# RecX minibinder: substitutions in helices 1 and 3

Target, the bacterial regulatory protein RecX: MSDIRESVDKLYSKILDFVSYTFRTEKEVRGKASFYLRKISFPPDIDPVKVVDEIISKLKASGDIDDDNYARRYIEGLLLSSKSKSPREASVFLYKKGISEDIAGKYLDLLGGELEAKSLSSLVEKKARSIKNLKDPVARNKLIRYLISKGFDPGRARAEVDKIASLK

Starting binder, an 81-residue minibinder: DAYILADEARRFVRPDKKALHRGRVSKEKLESMEKEAEDFLERLAELRKEAAGNGDDILKIDEAEYLVERLLKQIEEELKQ

Backbone model:
């Protein structure tokens, strides 16, 4: 009994380090917990999954895990950052982090238009530097298809490429 | 510098969260931790005013504020006991 509580306290302490470093999703914390569980022996009458569930519940209550806040800060951060991602790329990232479609969809519905505009402008400017002749229709159409493959709206992609090509 | 202050905040938050988890933190220590957390938040607020227009700096400040604010909330709950 005392060995079990010591093992649970060690696990909790490691998870506290993990969530105190930066924003973490529930999926990330469960993955970290699984890593440490392989290093900790539990008696057969103790279900490690239930121990992790209790830790997750406590961290949600304290606000140390908050997937809604994670998704909001991530998308708002893309709007402020020198780096950029399309709404499609942001959606894939959040899905891989275990963020539900309801949560991700909420913030992409709210902020996705701004994110698309920012990331499109940034990417077109970057790619245009490496293209010698944007007046060539073949080069422009290739760039537009590339942008569509990245998840941008075709009409917006064409408009932005035409804008940059006219500015020389 | 946002990087320096954010790193200082993480170094402040981690041991304090562990101490709160172990329990039996004296009232005097809790009050000291509370004052230090409040001082960090004031420093971060001033740095935020200076970082206006630098989105990457604002993101670092936001992260540090979030970590310190959650710690401060835990300290305040402990002080109510």
């Amino acid at each position: 009994m005392s060995d079990i509580r010591e093992s649970v306290d060690k696990l909790y302490s490691k998870i506290l380090d993990f969530v105190s470093y930066t924003f973490r999703t529930e999926k990330e914390v469960r993955g970290k917990a699984s890593f440490y569980l392989r290093k900790i022996s539990f008696p057969p009458d103790i279900d490690p999954v239930k121990v992790v569930d209790e830790i997750i519940s406590k961290l949600k209550a304290s606000g140390d895990i908050d997937d809604d806040n994670y998704a909001r800060r991530y998308i708002e951060g893309l709007l402020l950052s020198s780096k950029s991602k399309s709404p499609r790329e942001a959606s894939v990232f959040l899905y891989k982090k275990g963020i539900s479609e309801d949560i991700a969809g909420k913030y992409l519905d709210l902020l996705g238009g701004e994110l698309e505009a920012k990331s499109l402008s940034s990417l077109v400017e970057k790619k245009a530097r490496s293209i010698k002749n944007l007046k060539d229709p073949v080069a422009r159409n290739k760039l537009i298809r590339y942008l569509i493959s990245k998840g941008f709206d075709p009409g917006r992609a064409r408009a932005e490429v035409d804008k940059i090509a006219s500015l020389k | 510098d946002a990087y320096i202050l954010a790193d200082e905040a993480r170094r402040f938050v981690r041991p304090d969260k562990k101490a709160l988890h172990r329990g039996r933190v004296s009232k005097e220590k809790l009050e000291s931790m509370e004052k230090e957390a409040e001082d960090f938040l004031e420093r971060l607020a001033e740095l935020r005013k200076e970082a206006a227009g630098n989105g990457d700096d604002i993101l670092k400040i936001d992260e540090a504020e979030y970590l310190v604010e959650r710690l401060l909330k835990q300290i305040e709950e402990e002080l109510k006991q």

RecX is best known as a regulator of the recombinase RecA. The site used here combined helical target residues, among them Tyr12, Leu16, Asp17, Ser20, Tyr21, Arg73, Gly77 and Leu80, with loop residues Thr22, Phe23, Gly63, Asp64, Ser81 and Ser82. It therefore offered greasy patches, two acidic side chains, one basic one and several exposed backbone groups.

The starting binder met this surface with helix 1 and helix 3. In helix 1, Arg14 and Lys18 formed salt bridges with target Asp17, Lys17 paired with target Asp64, Arg10 bonded to the backbone of target Tyr21, and His21 lay against target Tyr12 and Leu16. In helix 3, Asp56 bonded to target Ser81 and Ser82, Leu59 rested on target Gly77, Leu80 and Ser81, Glu63 reached target Thr22 and Phe23, and Tyr66 covered target Phe23 and Arg73. Leu67 and Arg70 touched target Ser20 and Gly63.

All structures and binding effects described here were computed; none was measured. Each mutant was compared with the parent, meaning the best design at that point.

## 1. p.Tyr3Lys + p.Lys17Leu + p.Gln74Asn

The p.Tyr3Lys + p.Lys17Leu + p.Gln74Asn mutant was scored against the starting design, and its predicted binding was judged far better. It became the parent. Residue 3, in helix 1, had no steady target contact before or after. Lys17 gave up its salt bridge with target Asp64, while Leu17 settled against target Leu16 and Ser20. In helix 3, Gln74 had only grazed target Asp64; Asn74 hydrogen-bonded to the backbone of target Ser62. Leucine probably suited the greasy side of target Leu16 better than a charged lysine, but the three substitutions were not separated.

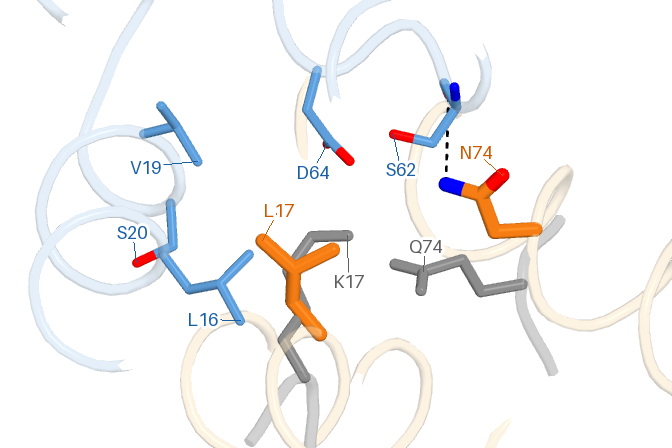
Close-up of p.Lys17Leu and p.Gln74Asn near target Leu16, Val19, Ser20, Ser62 and Asp64, with the old side chains gray, the new ones orange and the target's residues blue. The close-ups each come from a single predicted structure, whose polar contacts are dashed; the text goes by what most predictions agree on, which may be fewer bonds.

## 2. p.His21Phe + p.Asp56Ile + p.Asn74Leu

Predicted binding after p.His21Phe + p.Asp56Ile + p.Asn74Leu was far worse than that of the parent, which was kept. In the parent, His21 of helix 1 hydrogen-bonded to target Tyr12 and Asp64 and lay against target Tyr12 and Leu16. In helix 3, Asp56 bonded to the side chain and backbone of target Ser82, and Asn74 to the backbone of target Ser62. The mutant had no reliable modelled placement, so its new contacts could not be read. A likely factor was that all three replacements were nonpolar and could not restore side-chain hydrogen bonds.

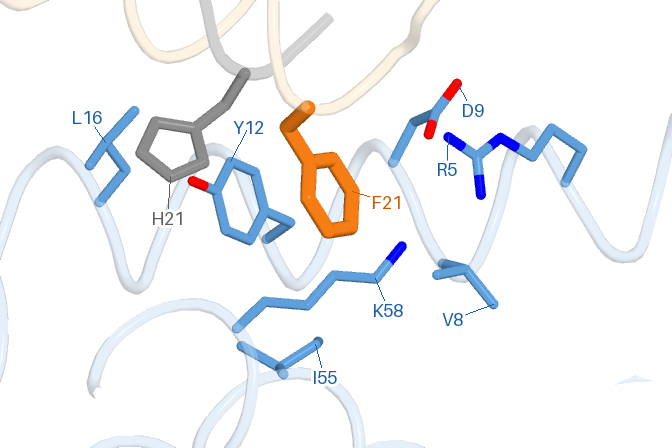
Close-up of p.His21Phe near target Arg5, Val8, Asp9, Tyr12, Leu16, Ile55 and Lys58.

## 3. p.Arg10Tyr + p.Tyr66Val + p.Asn74Gln

With p.Arg10Tyr + p.Tyr66Val + p.Asn74Gln installed, the binder was predicted to be far inferior to the parent, which stayed in place. Arg10, in helix 1, had bonded to the backbone of target Tyr21; Tyr10 only lay against target Ser20 and Tyr21. In helix 3, Tyr66 had touched target Phe23, Asn69 and Arg73 and hydrogen-bonded to Asn69 and the backbone of Gly63. Val66 kept only the contacts with Phe23 and Arg73. Gln74 exchanged the Ser62 backbone bond for one to target Asp64. The shared theme was probably lost polar contact, since valine has no side-chain hydrogen-bonding group.

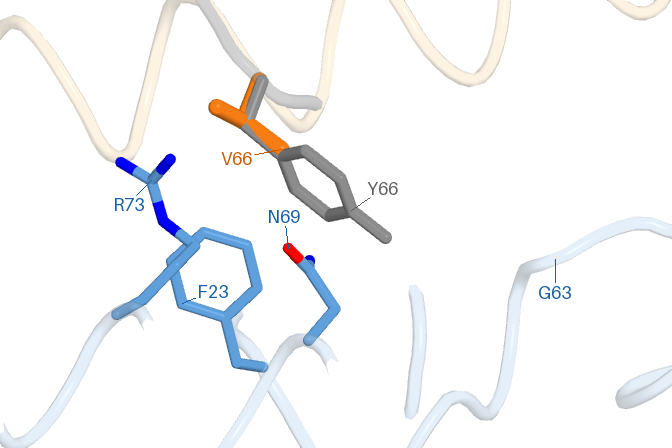
Close-up of p.Tyr66Val near target Phe23, Gly63, Asn69 and Arg73.

## 4. p.Leu59Ala + p.Tyr66Thr + p.Arg70Tyr

The combination p.Leu59Ala + p.Tyr66Thr + p.Arg70Tyr appeared strongly detrimental to predicted binding, and the parent was retained. All three positions lie in helix 3. Leu59 had rested on target Gly77, Leu80 and Ser81, Tyr66 had covered target Phe23, Asn69 and Arg73, and Arg70 had lain against target Gly63 and Asp64. No dependable pose emerged for the mutant, so the replacement contacts are unknown. Alanine and threonine are smaller than the residues they replaced, which probably left less surface to cover the target, though the share of each substitution is unresolved.

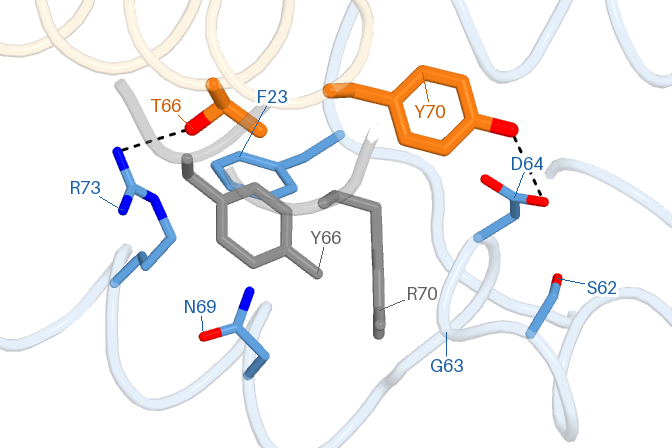
Close-up of p.Tyr66Thr and p.Arg70Tyr near target Phe23, Ser62, Gly63, Asp64, Asn69 and Arg73.

## 5. p.Leu59Phe + p.Glu63Asn + p.Tyr66Ile

The p.Leu59Phe + p.Glu63Asn + p.Tyr66Ile mutant was scored against the parent, and its predicted binding was judged worse. The parent was kept. Phe59 in helix 3 still met target Gly77 and Ser81 but traded Leu80 for Leu78. Asn63 only brushed target Thr22 and Phe23, where Glu63 had bonded to Thr22. Ile66 held on to target Phe23 and Arg73 but lost both hydrogen bonds made by Tyr66. Unchanged Asp56 also lost its bonds to target Ser82, while Glu69 gained a salt bridge with target Arg73. That new charge pair apparently did not make up for the lost polar contacts.

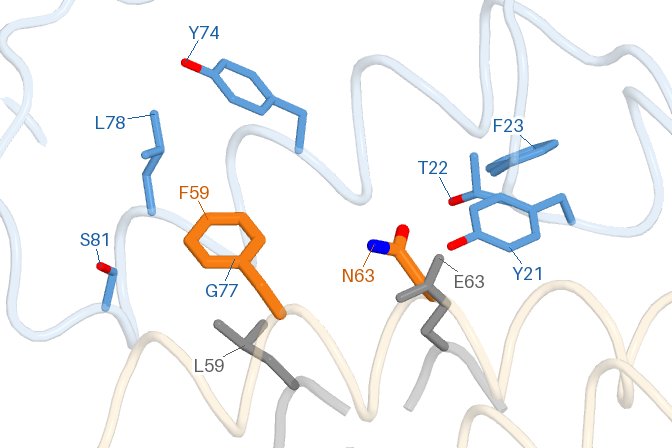
Close-up of p.Leu59Phe and p.Glu63Asn near target Tyr21, Thr22, Phe23, Tyr74, Gly77, Leu78 and Ser81.

## 6. p.Glu63Asn + p.Leu67Ile + p.Arg70Leu

Binding of the binder after p.Glu63Asn + p.Leu67Ile + p.Arg70Leu was predicted to be far worse than that of the parent, which remained the reference. All three sites are in helix 3. This time Asn63 kept the hydrogen bond to target Thr22 but not the contact with Phe23. Ile67 moved from target Thr22 to Tyr21, and Leu70 touched only target Asp64, where Arg70 had also met Gly63. Leu17 and Arg14 lost their contacts with target Ser20, despite new contacts from Tyr66, Glu69 and Asn74. An uncharged leucine beside acidic Asp64 was probably a poor match.

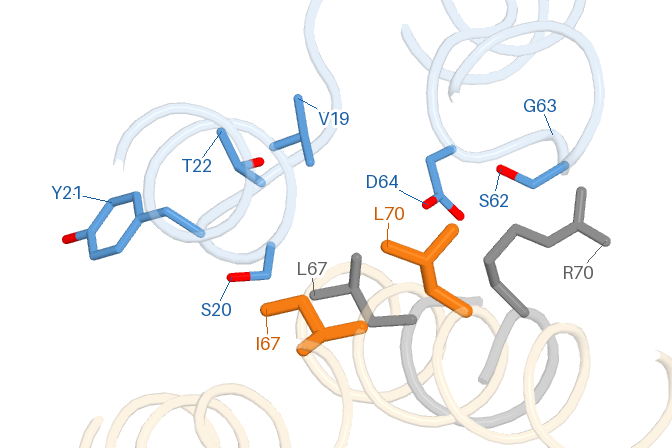
Close-up of p.Leu67Ile and p.Arg70Leu near target Val19, Ser20, Tyr21, Thr22, Ser62, Gly63 and Asp64.

## 7. p.Asp56Glu + p.Tyr66Phe + p.Leu67Lys

With p.Asp56Glu + p.Tyr66Phe + p.Leu67Lys in helix 3, the binder was expected to be much inferior to the parent, and it was not carried forward. Glu56 bonded to target Ser81 instead of making the two bonds to Ser82. Phe66 still lay against target Phe23 and Asn69 but lost both hydrogen bonds. Lys67 stayed on target Thr22 and added a bond to the backbone of Val19. Arg10 lost its bond to the Tyr21 backbone as well. Phenylalanine keeps the aromatic ring of tyrosine without its hydroxyl, which plausibly explains the missing bonds at 66, though not the whole drop.

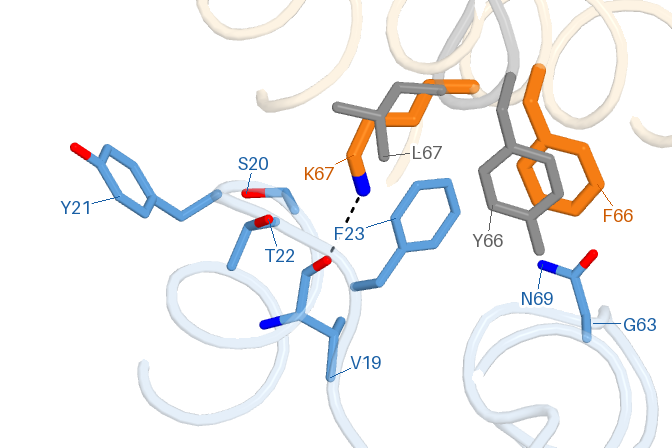
Close-up of p.Tyr66Phe and p.Leu67Lys near target Val19, Ser20, Tyr21, Thr22, Phe23, Gly63 and Asn69.

## 8. p.Arg14Lys + p.Lys18Thr + p.Asp56Val

Together, p.Arg14Lys + p.Lys18Thr + p.Asp56Val appeared highly detrimental to modelled binding, so the parent stood. Arg14, in helix 1, had lain against target Asp17 and Ser20. Its neighbor Lys18 had formed a salt bridge with Asp17, bonded to Ser13 and touched Leu16. Asp56, in helix 3, had made its two bonds to target Ser82. The mutant's position on the target was too uncertain to read contacts from. Threonine carries no charge to pair with Asp17, and valine cannot hydrogen-bond through its side chain; either change could have contributed.

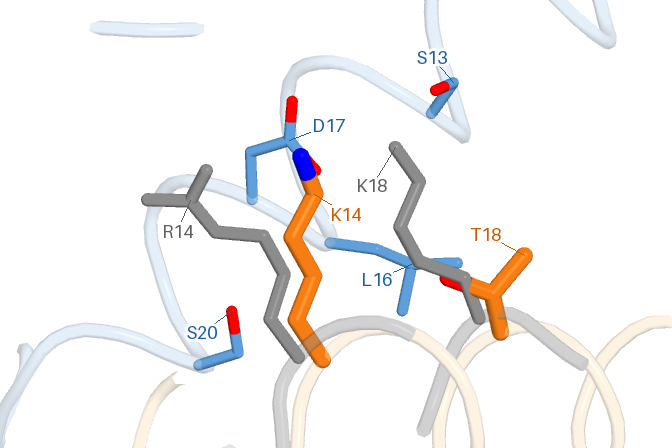
Close-up of p.Arg14Lys and p.Lys18Thr near target Ser13, Leu16, Asp17 and Ser20.

## 9. p.Ala2Val + p.Pro15Ile + p.Leu59Val

The p.Ala2Val + p.Pro15Ile + p.Leu59Val mutant was scored against the parent, and its predicted binding was judged about equivalent. The parent was not replaced. Residues 2 and 15, both in helix 1, had no steady target contact in either version. In helix 3, Val59 still rested on target Gly77 and Leu80 but no longer on Ser81, which Asp56 now touched instead. Leu17 lost its contact with target Ser20. Valine is nonpolar like leucine, only smaller, which probably helped it remain compatible with this patch.

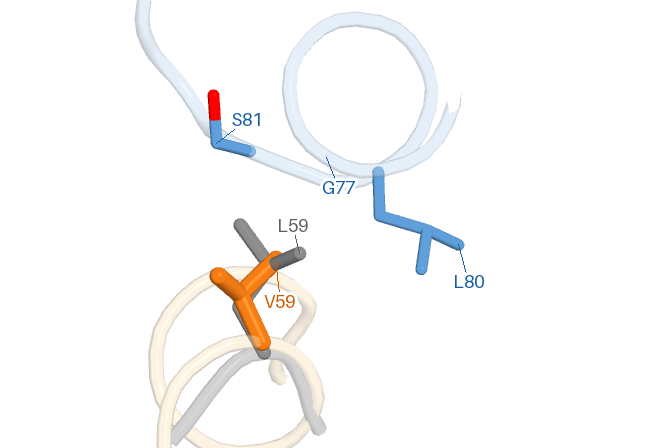
Close-up of p.Leu59Val near target Gly77, Leu80 and Ser81.

## 10. p.Val13Ile + p.Leu17Glu + p.Tyr66Trp

Predicted binding after p.Val13Ile + p.Leu17Glu + p.Tyr66Trp was far worse than that of the parent, which was kept. Residue 13 in helix 1 only skimmed target Ser20, before and after. Leu17 had lain against target Leu16 and Ser20, whereas Glu17 sat close to Asp64, a residue of like charge. In helix 3, Trp66 preserved the contacts with target Phe23, Asn69 and Arg73 but not the two hydrogen bonds of Tyr66. Repulsion between Glu17 and Asp64 was a likely contributor, although the tryptophan may also have cost something.

## 11. p.Arg10Ile + p.Asp56Gln + p.Tyr66Asp

With p.Arg10Ile + p.Asp56Gln + p.Tyr66Asp installed, the binder was predicted to be far inferior, and the parent was retained. The substitutions removed Arg10 from the backbone of target Tyr21, Asp56 from Ser82, and Tyr66 from Phe23, Asn69, Arg73 and the Gly63 backbone. The model could not place the mutant with confidence, so nothing firm can be said about what replaced those contacts. Isoleucine cannot hydrogen-bond through its side chain, and aspartate lacks an aromatic ring to cover Phe23. These are plausible reasons, not isolated causes.

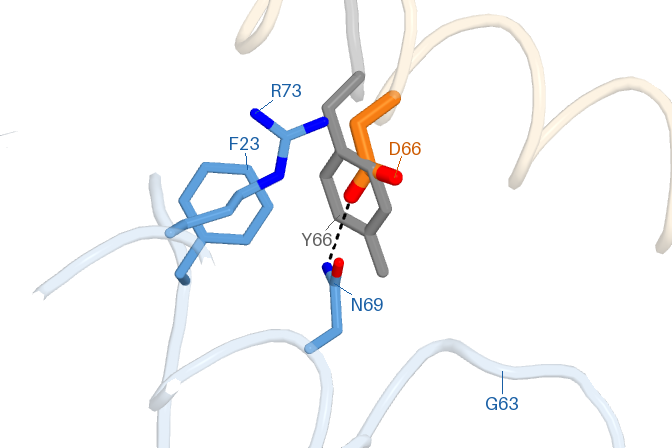
Close-up of p.Tyr66Asp near target Phe23, Gly63, Asn69 and Arg73.

## 12. p.Asp1Gly + p.Glu63Asn + p.Tyr66Gly

The combination p.Asp1Gly + p.Glu63Asn + p.Tyr66Gly appeared beneficial to predicted binding, and this mutant became the new parent. Residue 1, in the N-terminal loop, had no steady target contact in either version. In helix 3, Asn63 kept both the hydrogen bond to target Thr22 and the contact with Phe23. Gly66, with no side chain to speak of, merely grazed target Phe23 and Arg73, so the hydrogen bonds of Tyr66 were gone. Leu67 gained contact with target Phe23, and Asn74 with Ser62. These gains were modest beside what Tyr66 gave up, and the contacts do not fully explain the improvement.

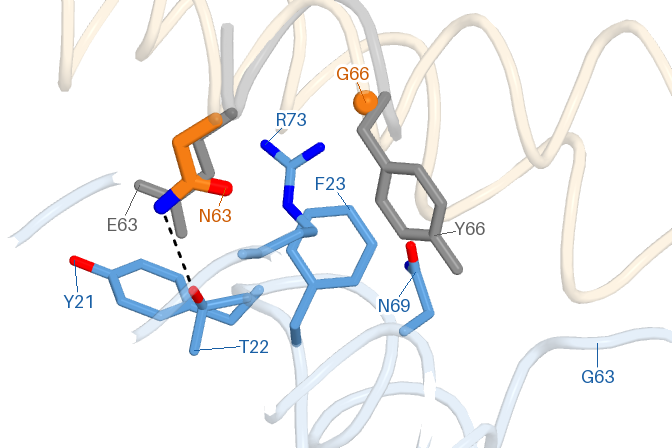
Close-up of p.Glu63Asn and p.Tyr66Gly near target Tyr21, Thr22, Phe23, Gly63, Asn69 and Arg73.

## 13. p.Leu59Gln + p.Asp62Glu + p.Arg70Tyr

The p.Leu59Gln + p.Asp62Glu + p.Arg70Tyr mutant was scored against the new parent, and its predicted binding was judged far worse. It was dropped. In this parent, Leu59 rested on target Gly77, Leu80 and Ser81, and the backbone of Asp62 bonded to target Arg73. Arg70 formed a salt bridge with target Asp64 and bonded to the backbones of Val19 and Asp64. The mutant yielded no trustworthy pose. Tyrosine lacks the positive charge needed to pair with Asp64, and polar glutamine was probably a poor fit for the greasy patch at Leu80.

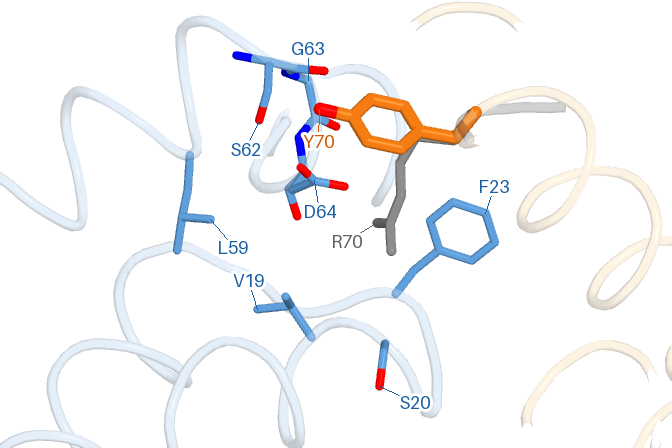
Close-up of p.Arg70Tyr, with the variant laid onto the earlier design's pose, near target Val19, Ser20, Phe23, Leu59, Ser62, Gly63 and Asp64.

## 14. p.Lys29Glu + p.Lys49Arg + p.Glu76Arg

Predicted binding after p.Lys29Glu + p.Lys49Arg + p.Glu76Arg was about on par with that of the parent, which was kept. Residues 29 and 49 are in helix 2, and residue 76 is near the end of helix 3. None had a steady target contact before or after, even though two of the substitutions reversed a charge. Their distance from the interface probably accounts for the small effect.

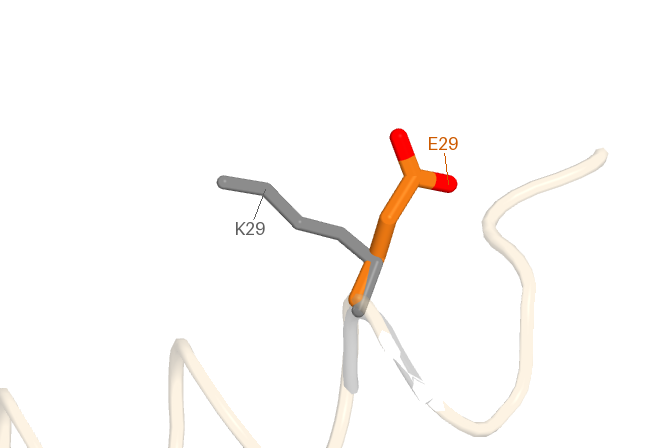
Close-up of p.Lys29Glu, with no target residue close enough to be drawn.

## 15. p.Asp62Thr + p.Leu67Gln + p.Arg70Gln

With p.Asp62Thr + p.Leu67Gln + p.Arg70Gln in helix 3, the binder was expected to be inferior to the parent, which remained in place. Thr62 only skimmed target Arg73 and Leu80, without the earlier backbone bond to Arg73. Gln67 kept target Phe23, lost Thr22 and bonded to the backbone of Ser20. Gln70 still lay on target Gly63 and bonded to the Ser62 backbone, but its salt bridge with Asp64 was gone. Asn63 also lost its bond to Thr22. Neutral glutamine can hydrogen-bond but cannot replace arginine's charge, a probable part of the loss.

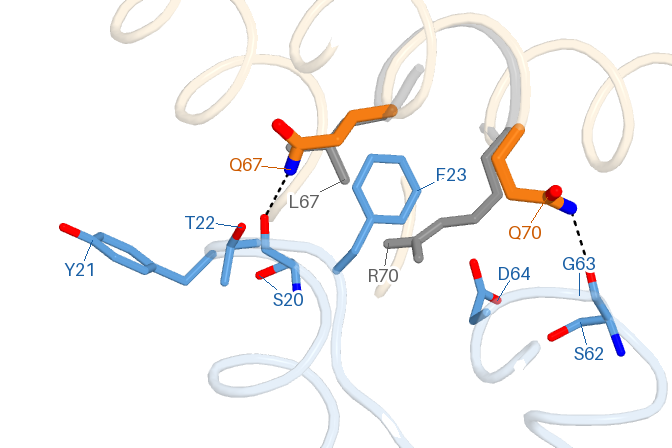
Close-up of p.Leu67Gln and p.Arg70Gln near target Ser20, Tyr21, Thr22, Phe23, Ser62, Gly63 and Asp64.

## 16. p.Lys18Pro + p.Leu59Ser + p.Leu67Phe

Together, p.Lys18Pro + p.Leu59Ser + p.Leu67Phe appeared severely detrimental to predicted binding, and the parent was kept. Pro18, in helix 1, touched only target Leu16, losing the salt bridge with Asp17 and the bond to Ser13. In helix 3, Ser59 reached only target Leu80, whereas Phe67 held the same two neighbors as Leu67, Thr22 and Phe23. Asn63 and Asn74 lost their hydrogen bonds to Thr22 and the Ser62 backbone. Proline commonly disrupts helices, so its presence within helix 1 may have added to the lost charge pairing.

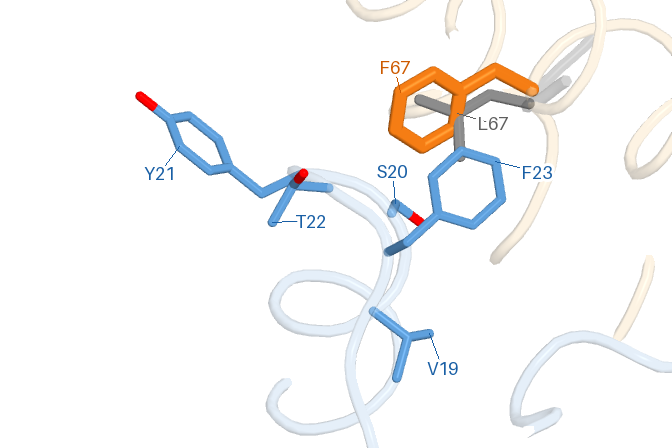
Close-up of p.Leu67Phe near target Val19, Ser20, Tyr21, Thr22 and Phe23.

## 17. p.Arg10Tyr + p.Leu17Met + p.Gly66Phe

The p.Arg10Tyr + p.Leu17Met + p.Gly66Phe mutant was scored against the parent, and its predicted binding was judged worse. The parent stayed. In helix 1, Tyr10 lay against target Ser20 and Tyr21 without the backbone bond of Arg10, and Met17 made only faint contact with Leu16, Ser20 and Asp64. In helix 3, Phe66 gained firm contact with target Phe23 and Arg73. His21 lost its hydrogen bond to Tyr12. The added aromatic contact evidently did not offset the weaker helix 1 contacts.

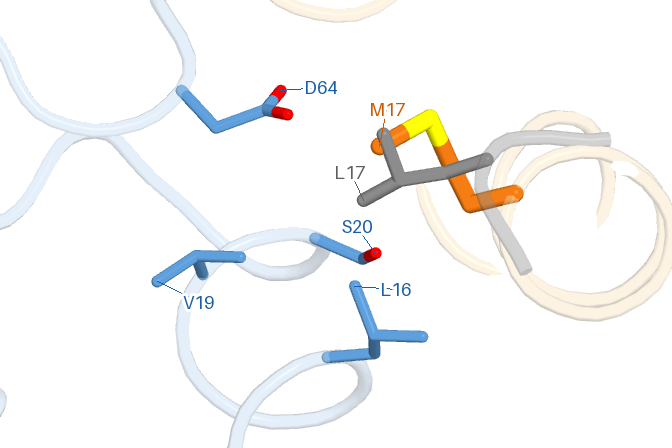
Close-up of p.Leu17Met near target Leu16, Val19, Ser20 and Asp64.

## 18. p.Arg10Ala + p.Leu17Val + p.Arg70Glu

Binding after p.Arg10Ala + p.Leu17Val + p.Arg70Glu was predicted to be far worse than that of the parent, which was retained. The parent's Arg10 bonded to the backbone of target Tyr21, Leu17 lay against Leu16 and Ser20, and Arg70 paired with Asp64. No reliable placement was obtained for the mutant. Glu70 would put a negative charge where arginine had met acidic Asp64, a likely source of repulsion, while Ala10 could not make the side-chain bond of Arg10.

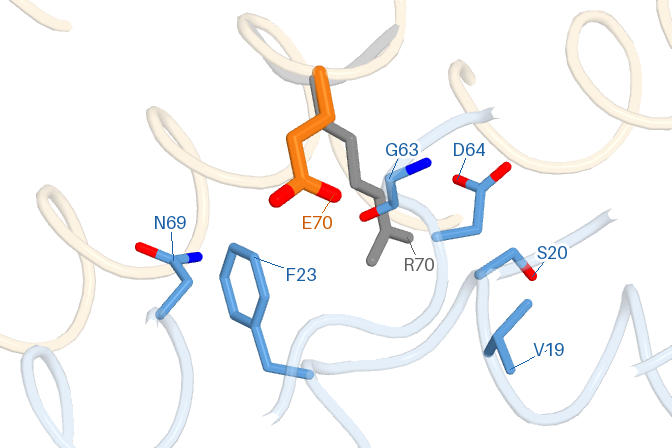
Close-up of p.Arg70Glu, with the variant laid onto the earlier design's pose, near target Val19, Ser20, Phe23, Gly63, Asp64 and Asn69.

## Final design

The best design was the mutant from trial 12, which combined p.Asp1Gly, p.Tyr3Lys, p.Lys17Leu, p.Glu63Asn, p.Tyr66Gly and p.Gln74Asn. It was predicted to bind far better than the starting design, with a confident modelled interface.

Final binder: GAKILADEARRFVRPDLKALHRGRVSKEKLESMEKEAEDFLERLAELRKEAAGNGDDILKIDNAEGLVERLLKNIEEELKQ

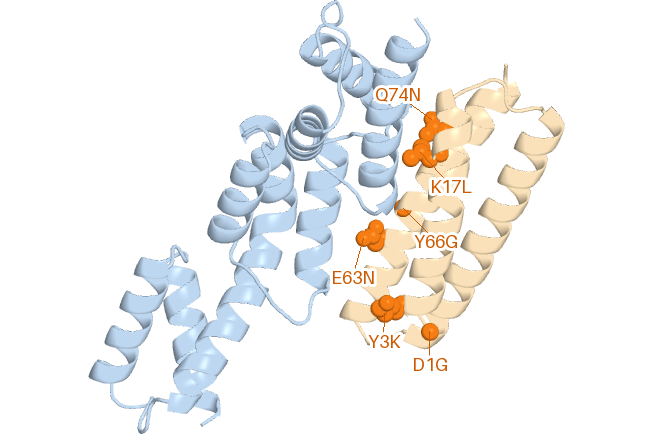
The whole final complex, with the target pale blue, the binder pale orange and the side chains that differ from the start shown as orange spheres.

## What this target wants from a binder

The predictions favored a binder that matched the target's charges while keeping nonpolar side chains on its greasy patches. In helix 1, basic Arg14 and Lys18 faced target Asp17, and Arg10 bonded to the Tyr21 backbone. Every mutant altered at these positions scored lower, always alongside other changes. At 17, leucine arrived with a large predicted gain; glutamate, methionine and valine all appeared in poorer combinations. His21 offered both polar and nonpolar contact, and its one replacement, phenylalanine, came in a much weaker trio.

In helix 3, Asp56 suited target Ser82, and isoleucine, valine, glutamine and even glutamate all featured in far weaker mutants. Position 59 favored a medium-sized nonpolar side chain: valine was tolerated in its trio, whereas alanine, phenylalanine, glutamine and serine came with losses. Leu67 was best left alone, and Arg70 should stay basic opposite target Asp64. Asn74 made a useful bond to the Ser62 backbone, and both leucine and glutamine there accompanied large losses.

Positions 63 and 66 call for more caution. Asn63 appeared in two weaker mutants and one better one, so its value seemed to depend on its surroundings. Six replacements for Tyr66 came with losses, yet glycine arrived in an improved trio, and returning to an aromatic residue with Phe66 came with a loss. The benefit of Gly66 was never isolated.

The main things to avoid are acidic side chains near target Asp64, nonpolar replacements for residues that hydrogen-bond to the target, and proline within helix 1. Substitutions far from the interface, as in helix 2, are expected to matter little.